Substitutions in a minibinder against a Rhodobacterales phosphatase domain

The binder covers a patch of helices and loops on a tyrosine specific protein phosphatases domain-containing protein from Rhodobacterales, where exposed hydrophobic side chains lie among charged ones. All structures and outcomes here are computed, with binding effects predicted from modelled interfaces rather than measured.

Target sequence: MFSISWIPIEKKNLLGVSQFPGKNLNNFFDLTLFAKDLEIINKQKIKLIVSLLPDIELNKLGFDDFIWSKEEIEYIKFPIDDFGVPSNNKFDELKELISTIKKNLILSNPVLIHCNGGKGRSGMIAALVLKAMKEKDTIKKVRENVVGAIETEEQETFVENWI

Starting binder, 87 residues: LSSGGNYTEADYRQLAAQFLRDFRRMTEQQRNDYAELIEPAGSDLDGNLAAAREFLSRFPDLAADPEFVDRLVRFIEAQAQRWAEAQ

Predicted structure:
Amino acid sequence: MFSISWIPIEKKNLLGVSQFPGKNLNNFFDLTLFAKDLEIINKQKIKLIVSLLPDIELNKLGFDDFIWSKEEIEYIKFPIDDFGVPSNNKFDELKELISTIKKNLILSNPVLIHCNGGKGRSGMIAALVLKAMKEKDTIKKVRENVVGAIETEEQETFVENWI
Amino acid sequence: LSSGGNYTEADYRQLAAQFLRDFRRMTEQQRNDYAELIEPAGSDLDGNLAAAREFLSRFPDLAADPEFVDRLVRFIEAQAQRWAEAQ
């Protein structure tokens, strides 16, 4: 079942992590479930959605991202391979992504980050955002709020080394 | 042409956009009931058609609209084709 795991920043629930919206019990995209998950997203006043799924994963889900063009929510793609970390040649784009998320959080605009399961990749990016917000023990904080977040040692190391 | 009922990507986009319009025009109860019925069926064509039949049995005003019923069935078929091709 779709739900948003909130990671509090100064006791405010603005940074959210979730699984892929519209994912059914068989891990495929269903437009009916997407429409219901979107009701949850809209109720939370989410201003920005960040998708970490590569096109090959979106294609396997049967998802066509034209769907987001019908919504009044900003949609940003930053693909990361499953169980992986951002590629070196994408570090400038990653800095821009983090800056965009930080700007929304400072303005009290909720942000949702998702991958497929909402744990490994989404947890890693959430931890990077917490570092940019000057939070301490960011990996621990993400894992306290998102069960099983940041699934690999490589992802942990990436967060630890990111400046 | 019914060349095996093939739906193109453009067909899917049109049917998906129309489904979202239809879904948003439903009552809250209709939207909730449909979503609850489709979730157990997952991506299975026969299961989703069965869920649609159950939904229509609950809401005779929608079932009496043959254009709505046709759009819903075509969308379910197009979506099932899309999943099969993604496998």
């Amino acid at each position: 079942m779709f739900s948003i795991s909130w990671i509090p920043i100064e006791k405010k629930n603005l940074l959210g992590v979730s699984q892929f919206p519209g994912k059914n019990l068989n891990n495929f995209f269903d437009l009916t479930l997407f429409a219901k998950d979107l009701e949850i997203i809209n109720k939370q006043k989410i201003k920005l959605i960040v998708s970490l799924l590569p096109d090959i994963e979106l294609n396997k889900l049967g998802f066509d991202d034209f769907i987001w063009s019908k919504e009044e929510i900003e949609y940003i793609k930053f693909p990361i391979d499953d169980f992986g970390v951002p590629s070196n040649n994408k570090f400038d784009e990653l800095k821009e992504l983090i800056s965009t998320i930080k700007k929304n959080l400072i303005l009290s605009n909720p942000v949702l980050i998702h991958c497929n399961g909402g744990k490994g990749r989404s947890g890693m990016i959430a931890a990077l955002v917490l570092k940019a917000m000057k939070e301490k023990d960011t990996i621990k904080k993400v894992r306290e709020n998102v069960v099983g977040a940041i699934e690999t040692e490589e992802q942990e190391t990436f967060v630890e080394n990111w400046i | 042409l019914s060349s095996g009922g093939n739906y193109t990507e453009a067909d899917y986009r049109q049917l998906a956009a129309q489904f979202l319009r239809d879904f948003r025009r439903m009552t809250e109860q209709q939207r909730n009931d449909y979503a609850e019925l489709i979730e157990p069926a997952g991506s299975d064509l026969d299961g989703n058609l069965a869920a649609a039949r159950e939904f229509l049995s609950r809401f005779p005003d929608l079932a009496a609209d043959p254009e709505f019923v046709d759009r819903l069935v075509r969308f379910i078929e197009a979506q099932a084709q899309r999943w099969a091709e993604a496998q």

Each variant is built from and compared with the incumbent, the best design so far. Substitutions are always in the binder.

Would R13F with F19I make the binder better? Result: probably not; it looks worse. In binder helix 1, Arg13 forms a salt bridge with target Asp64 and rests on target Phe66. Phe13 instead meets target Phe29, Phe63, Asp64 and Ile67, but cannot pair with a charge. The smaller Ile19 keeps target Leu31 and loses Thr32. The pose shifts, and either substitution could be responsible.

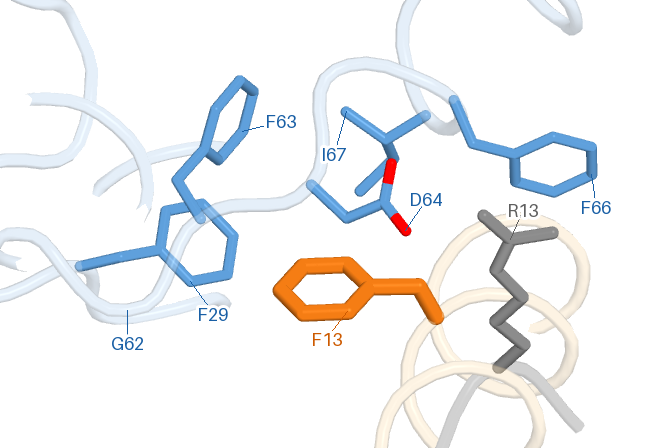
R13F beside target Phe29, Gly62, Phe63, Asp64, Phe66 and Ile67, with the old side chain gray, the new orange and target residues blue. In every panel, a dashed line is a polar contact in that particular model; a bond that most other predictions lack is treated as absent in the text.

True or false: L20I changes binding very little. Result: false; predicted binding deteriorates. Leu20, in binder helix 1, lies against target Leu31 and Ile67. Isoleucine trades Ile67 for target Phe34 and Ala35, and binder Gln79 loses its hydrogen bond to the Leu31 backbone. Both side chains are hydrophobic, so branching closer to the backbone may be the problem.

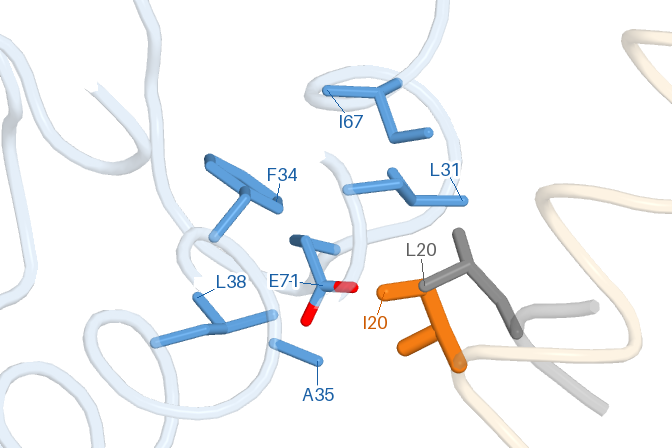
L20I with target Leu31, Phe34, Ala35, Leu38, Ile67 and Glu71.

Is the variant with R13H and A35S a poorer binder than the incumbent? Result: yes, it is predicted to be poorer. Histidine is shorter than arginine and mostly uncharged, an unlikely partner for target Asp64. Serine adds polarity where Ala35, in binder helix 2, touches target Lys36. The model cannot place this variant reliably, so these remain inferences.

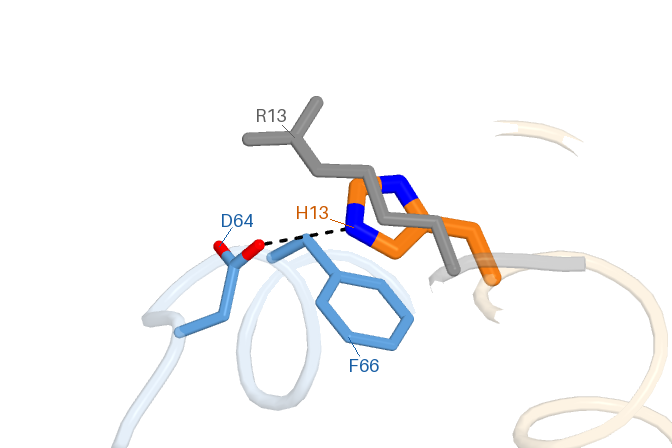
R13H with target Asp64 and Phe66.

Will Y34K with A35I let the binder engage the target more strongly? Result: no, far less strongly in the prediction. Lysine removes the ring that binder helix 2 lays against target Thr32, while isoleucine may crowd target Lys36. No dependable pose emerges to separate the two effects.

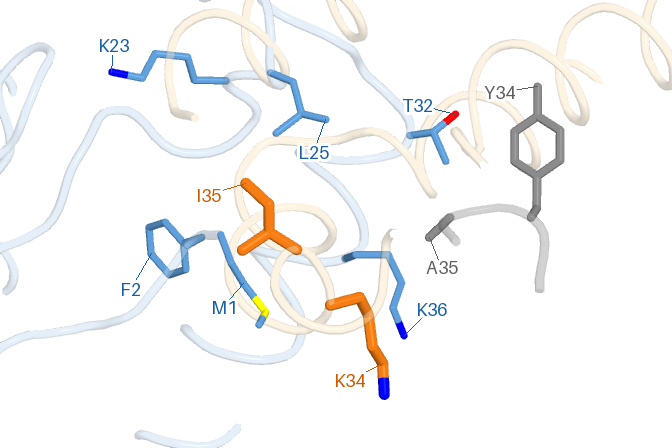
A35I and Y34K laid onto the earlier design's pose, with target Met1, Phe2, Lys23, Leu25, Thr32 and Lys36.

Does the variant with L20Y and I38F show enhanced affinity? Result: no, computed affinity is diminished. Binder Leu20 meets target Leu31 and Ile67, and binder Ile38, in helix 2, meets target Thr32 and Leu33. Aromatic rings may be too bulky for one or both sites, though the variant's placement is uncertain.

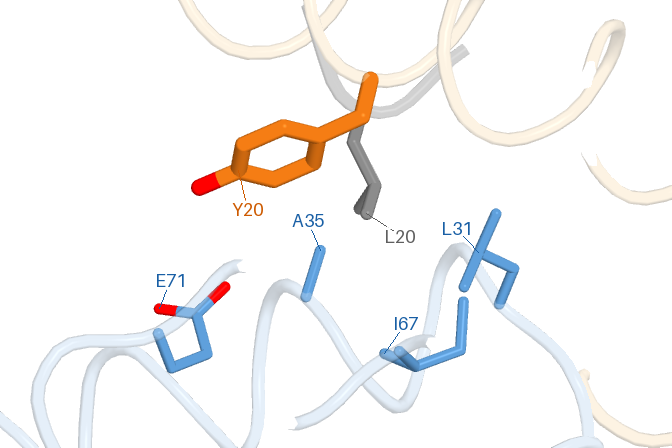
L20Y laid onto the earlier design's pose, with target Leu31, Ala35, Ile67 and Glu71.

Would N32D with D70S make the binder better? Result: probably, yes, and this variant becomes the incumbent. Asn32, in binder helix 2, hydrogen-bonds to target Lys36; the similarly sized but negative aspartate makes a salt bridge there. Binder position 70, in helix 5, has no persistent target contact before or after. The charge pair is a plausible explanation, but D70S may contribute.

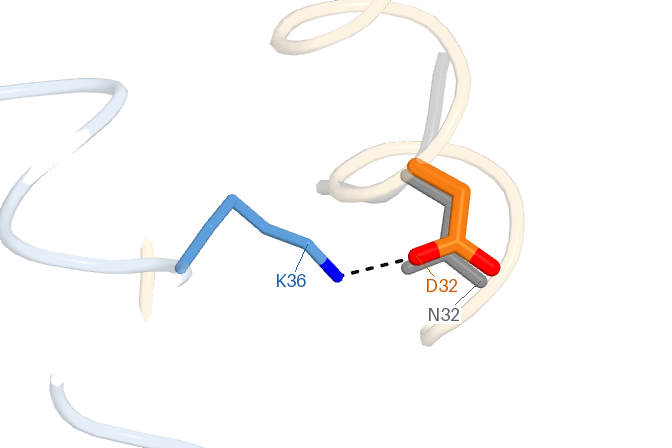
N32D with target Lys36.

True or false: R13Y changes binding very little. Result: false; predicted binding deteriorates sharply, leaving no trustworthy pose. This substitution isolates binder position 13. Tyrosine could stack against target Phe66 but cannot form a salt bridge with target Asp64. Together with the phenylalanine and histidine variants, this suggests that arginine's charge and reach matter.

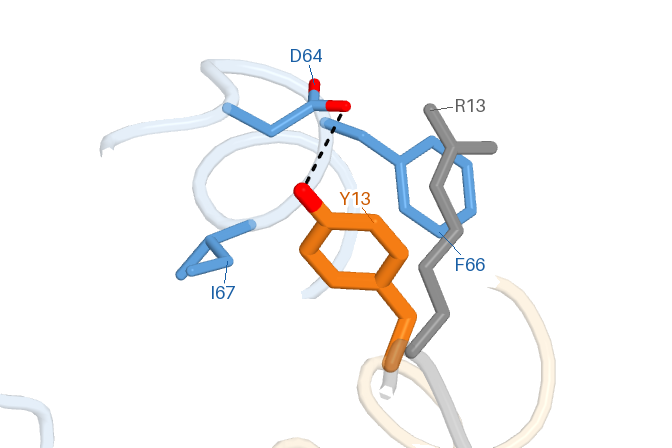
R13Y with target Asp64, Phe66 and Ile67.

Is the variant with F55L and F75L a poorer binder? Result: no, it is predicted to be far better, and both substitutions are carried forward. Binder position 55, in helix 3, has no lasting target contact either way. In helix 5, Leu75 touches target Leu31 just as Phe75 does. Elsewhere, binder Leu20, Arg31 and Ile38 gain packing against target Ala35, Glu39 and Leu33, respectively, while binder Phe23 loses target Thr32. Smaller side chains may let the helices settle differently, but neither substitution can be credited alone.

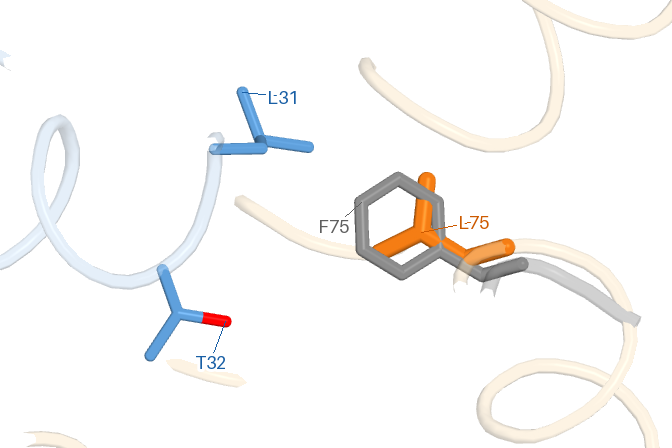
F75L with target Leu31 and Thr32.

Will N48Q let the binder engage the target more strongly? Result: yes, more strongly as modelled, giving a new incumbent. Asn48, in binder helix 3, only grazes target Asp30. Glutamine carries the same amide one carbon farther out and hydrogen-bonds to that aspartate, which probably explains the gain.

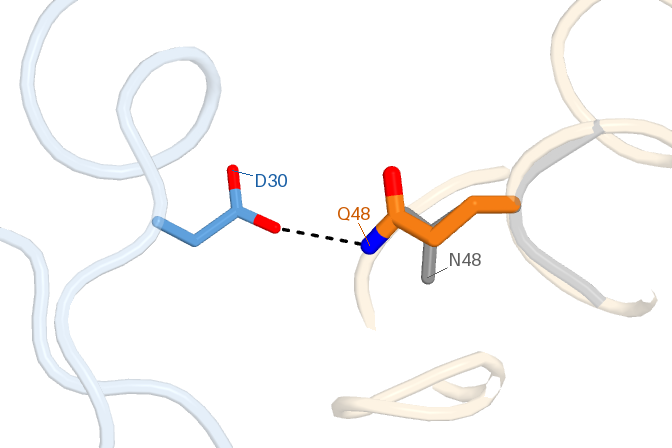
N48Q with target Asp30.

Does the variant with A17M and D32S show enhanced affinity? Result: no, predicted affinity is greatly diminished. Ala17, in binder helix 1, just brushes target Phe66 and Lys70, where methionine may lack room. Ser32 gives up the charge that pairs with target Lys36. Without a credible pose, the cause stays open.

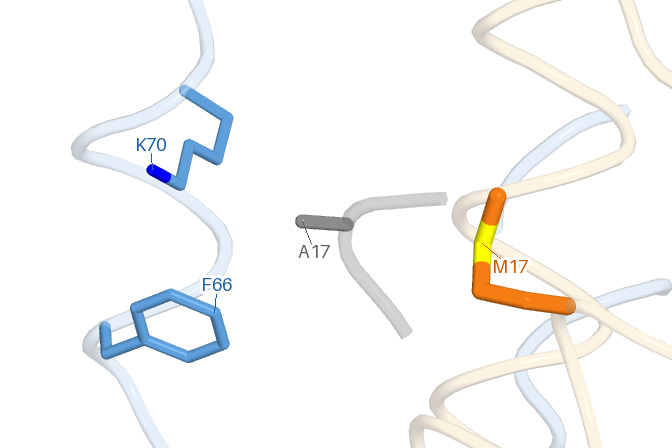
A17M laid onto the earlier design's pose, with target Phe66 and Lys70.

Would E9Q make the binder better? Result: probably not; it looks unchanged. Glu9, in binder helix 1, sits near the like charge of target Asp64, and neutral glutamine forms a hydrogen bond instead. That seems favorable, but perhaps counts for little with binder Arg13 already paired there. Glu9 stays.

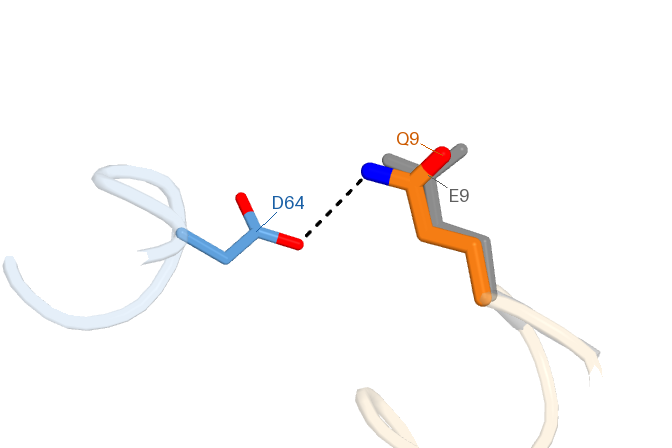
E9Q with target Asp64.

True or false: P40E with L75K changes binding very little. Result: true in the prediction, so the incumbent stands. Pro40, in binder helix 2, skims target Leu25, whereas glutamate makes no regular contact. Binder Lys75 still packs against target Leu31 and adds a hydrogen bond to target Thr32. Binder Leu20 moves from target Leu31 to Phe34 and Ile67, while binder Ser43 and Gln48 lose hydrogen bonds to target Asn26 and Asp30. Gains and losses may cancel.

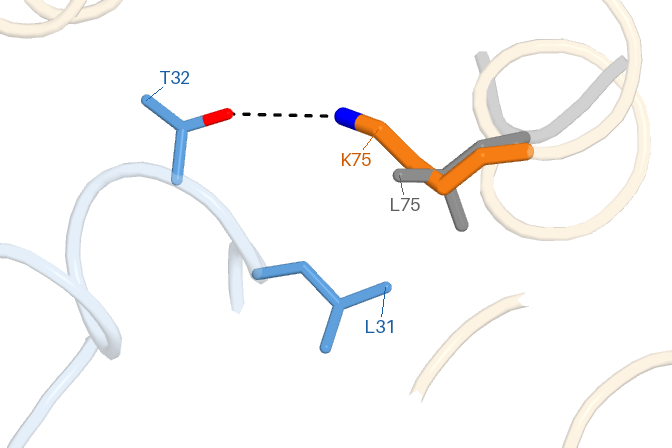
L75K with target Leu31 and Thr32.

Is the variant with R24A and G42P a poorer binder? Result: yes, far poorer by prediction. Alanine removes the salt bridge from binder helix 1 to target Glu71. Gly42, in a binder loop, lightly touches target Asn24, Leu25, Asn26 and Asp30; proline holds none of these contacts, and neighboring Ser43 loses its grip on Asn26. The missing charge, a stiffened loop or both could be responsible.

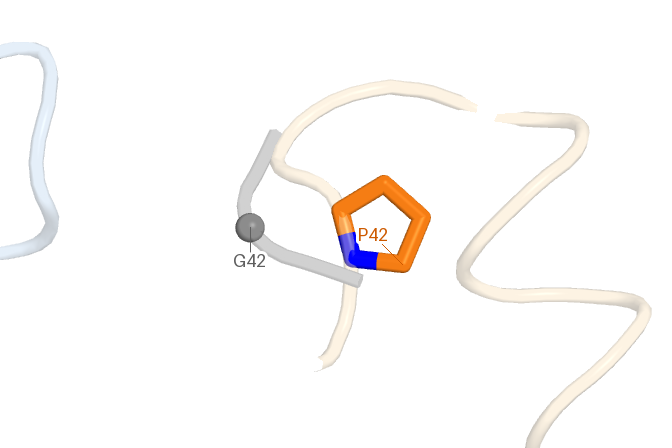
G42P, with the old binder laid onto the new pose and no target residue close enough to draw.

Will D32E let the binder engage the target more strongly? Result: no, about as strongly in the model, and Asp32 is kept. The longer glutamate retains the negative charge but hardly contacts target Lys36. The salt bridge itself therefore seems dispensable, perhaps because nearby charge suffices or because aspartate's closeness to the like charge of target Glu39 offsets it.

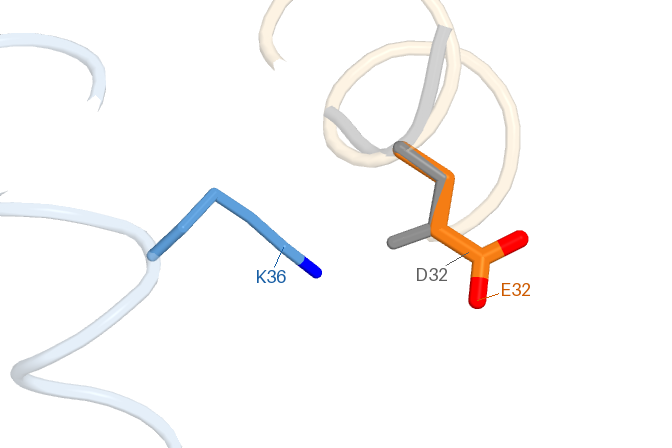
D32E with target Lys36.

Does the variant with A16L and F23Y show enhanced affinity? Result: no, expected affinity is much diminished. In binder helix 1, Ala16 rests on target Phe66, and Phe23 on target Ala35 and Lys36. Leucine adds bulk and tyrosine a hydroxyl, either of which might disturb close packing, but no clear pose is available to check.

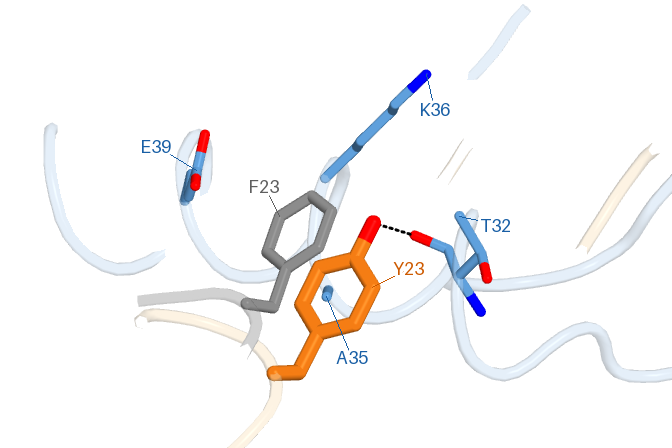
F23Y with target Thr32, Ala35, Lys36 and Glu39.

Would D32P make the binder better? Result: probably not; it looks far worse, and the model finds no convincing placement. Proline removes the charge facing target Lys36 and lacks the backbone hydrogen that a helix needs. Distortion of binder helix 2 may compound the lost attraction.

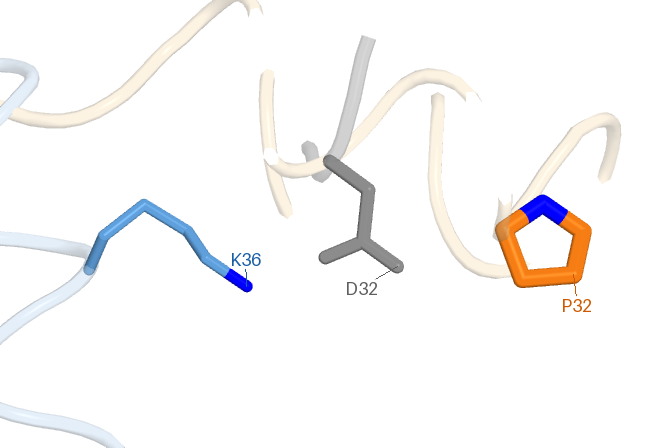
D32P laid onto the earlier design's pose, with target Lys36.

The best design overall carries N32D, N48Q, F55L, D70S and F75L. It is predicted to bind far better than the starting design, with a confidently modelled interface.

Final sequence: LSSGGNYTEADYRQLAAQFLRDFRRMTEQQRDDYAELIEPAGSDLDGQLAAARELLSRFPDLAADPEFVSRLVRLIEAQAQRWAEAQ

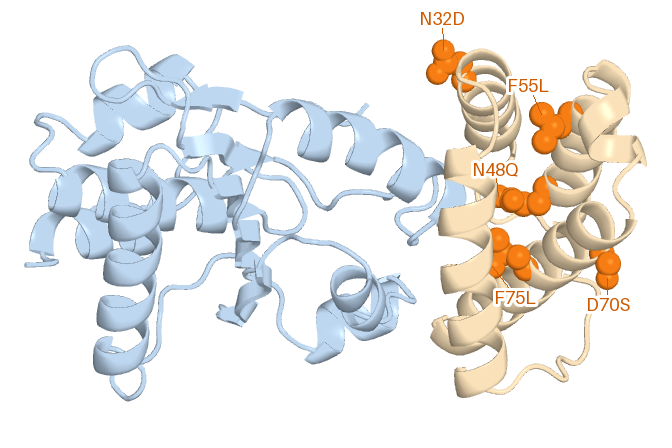
The final complex, with the target pale blue, the binder pale orange and side chains that differ from the start as orange spheres.

The predictions favor hydrophobic cover over target Leu31, Thr32, Leu33 and Ala35, supplied by binder Phe19, Leu20, Phe23, Tyr34, Ile38 and Leu75, with Leu55 accompanying them away from the interface. Around it, they favor complementary polar groups: binder Arg13 for target Asp64, Arg24 for Glu71, an acidic residue at 32 near Lys36, and Gln48 reaching Asp30. The untested binder Arg31 pairs with target Glu39, and binder Gln79, Arg82 and Trp83 hydrogen-bond to the target backbone.

The clearest things to avoid in the binder are a ring in place of Arg13, isoleucine at 20 and proline at 32. On weaker evidence from paired substitutions, the predictions also favor keeping alanines 16, 17 and 35 small, Gly42 flexible, and extra aromatic bulk out of positions 20 and 38.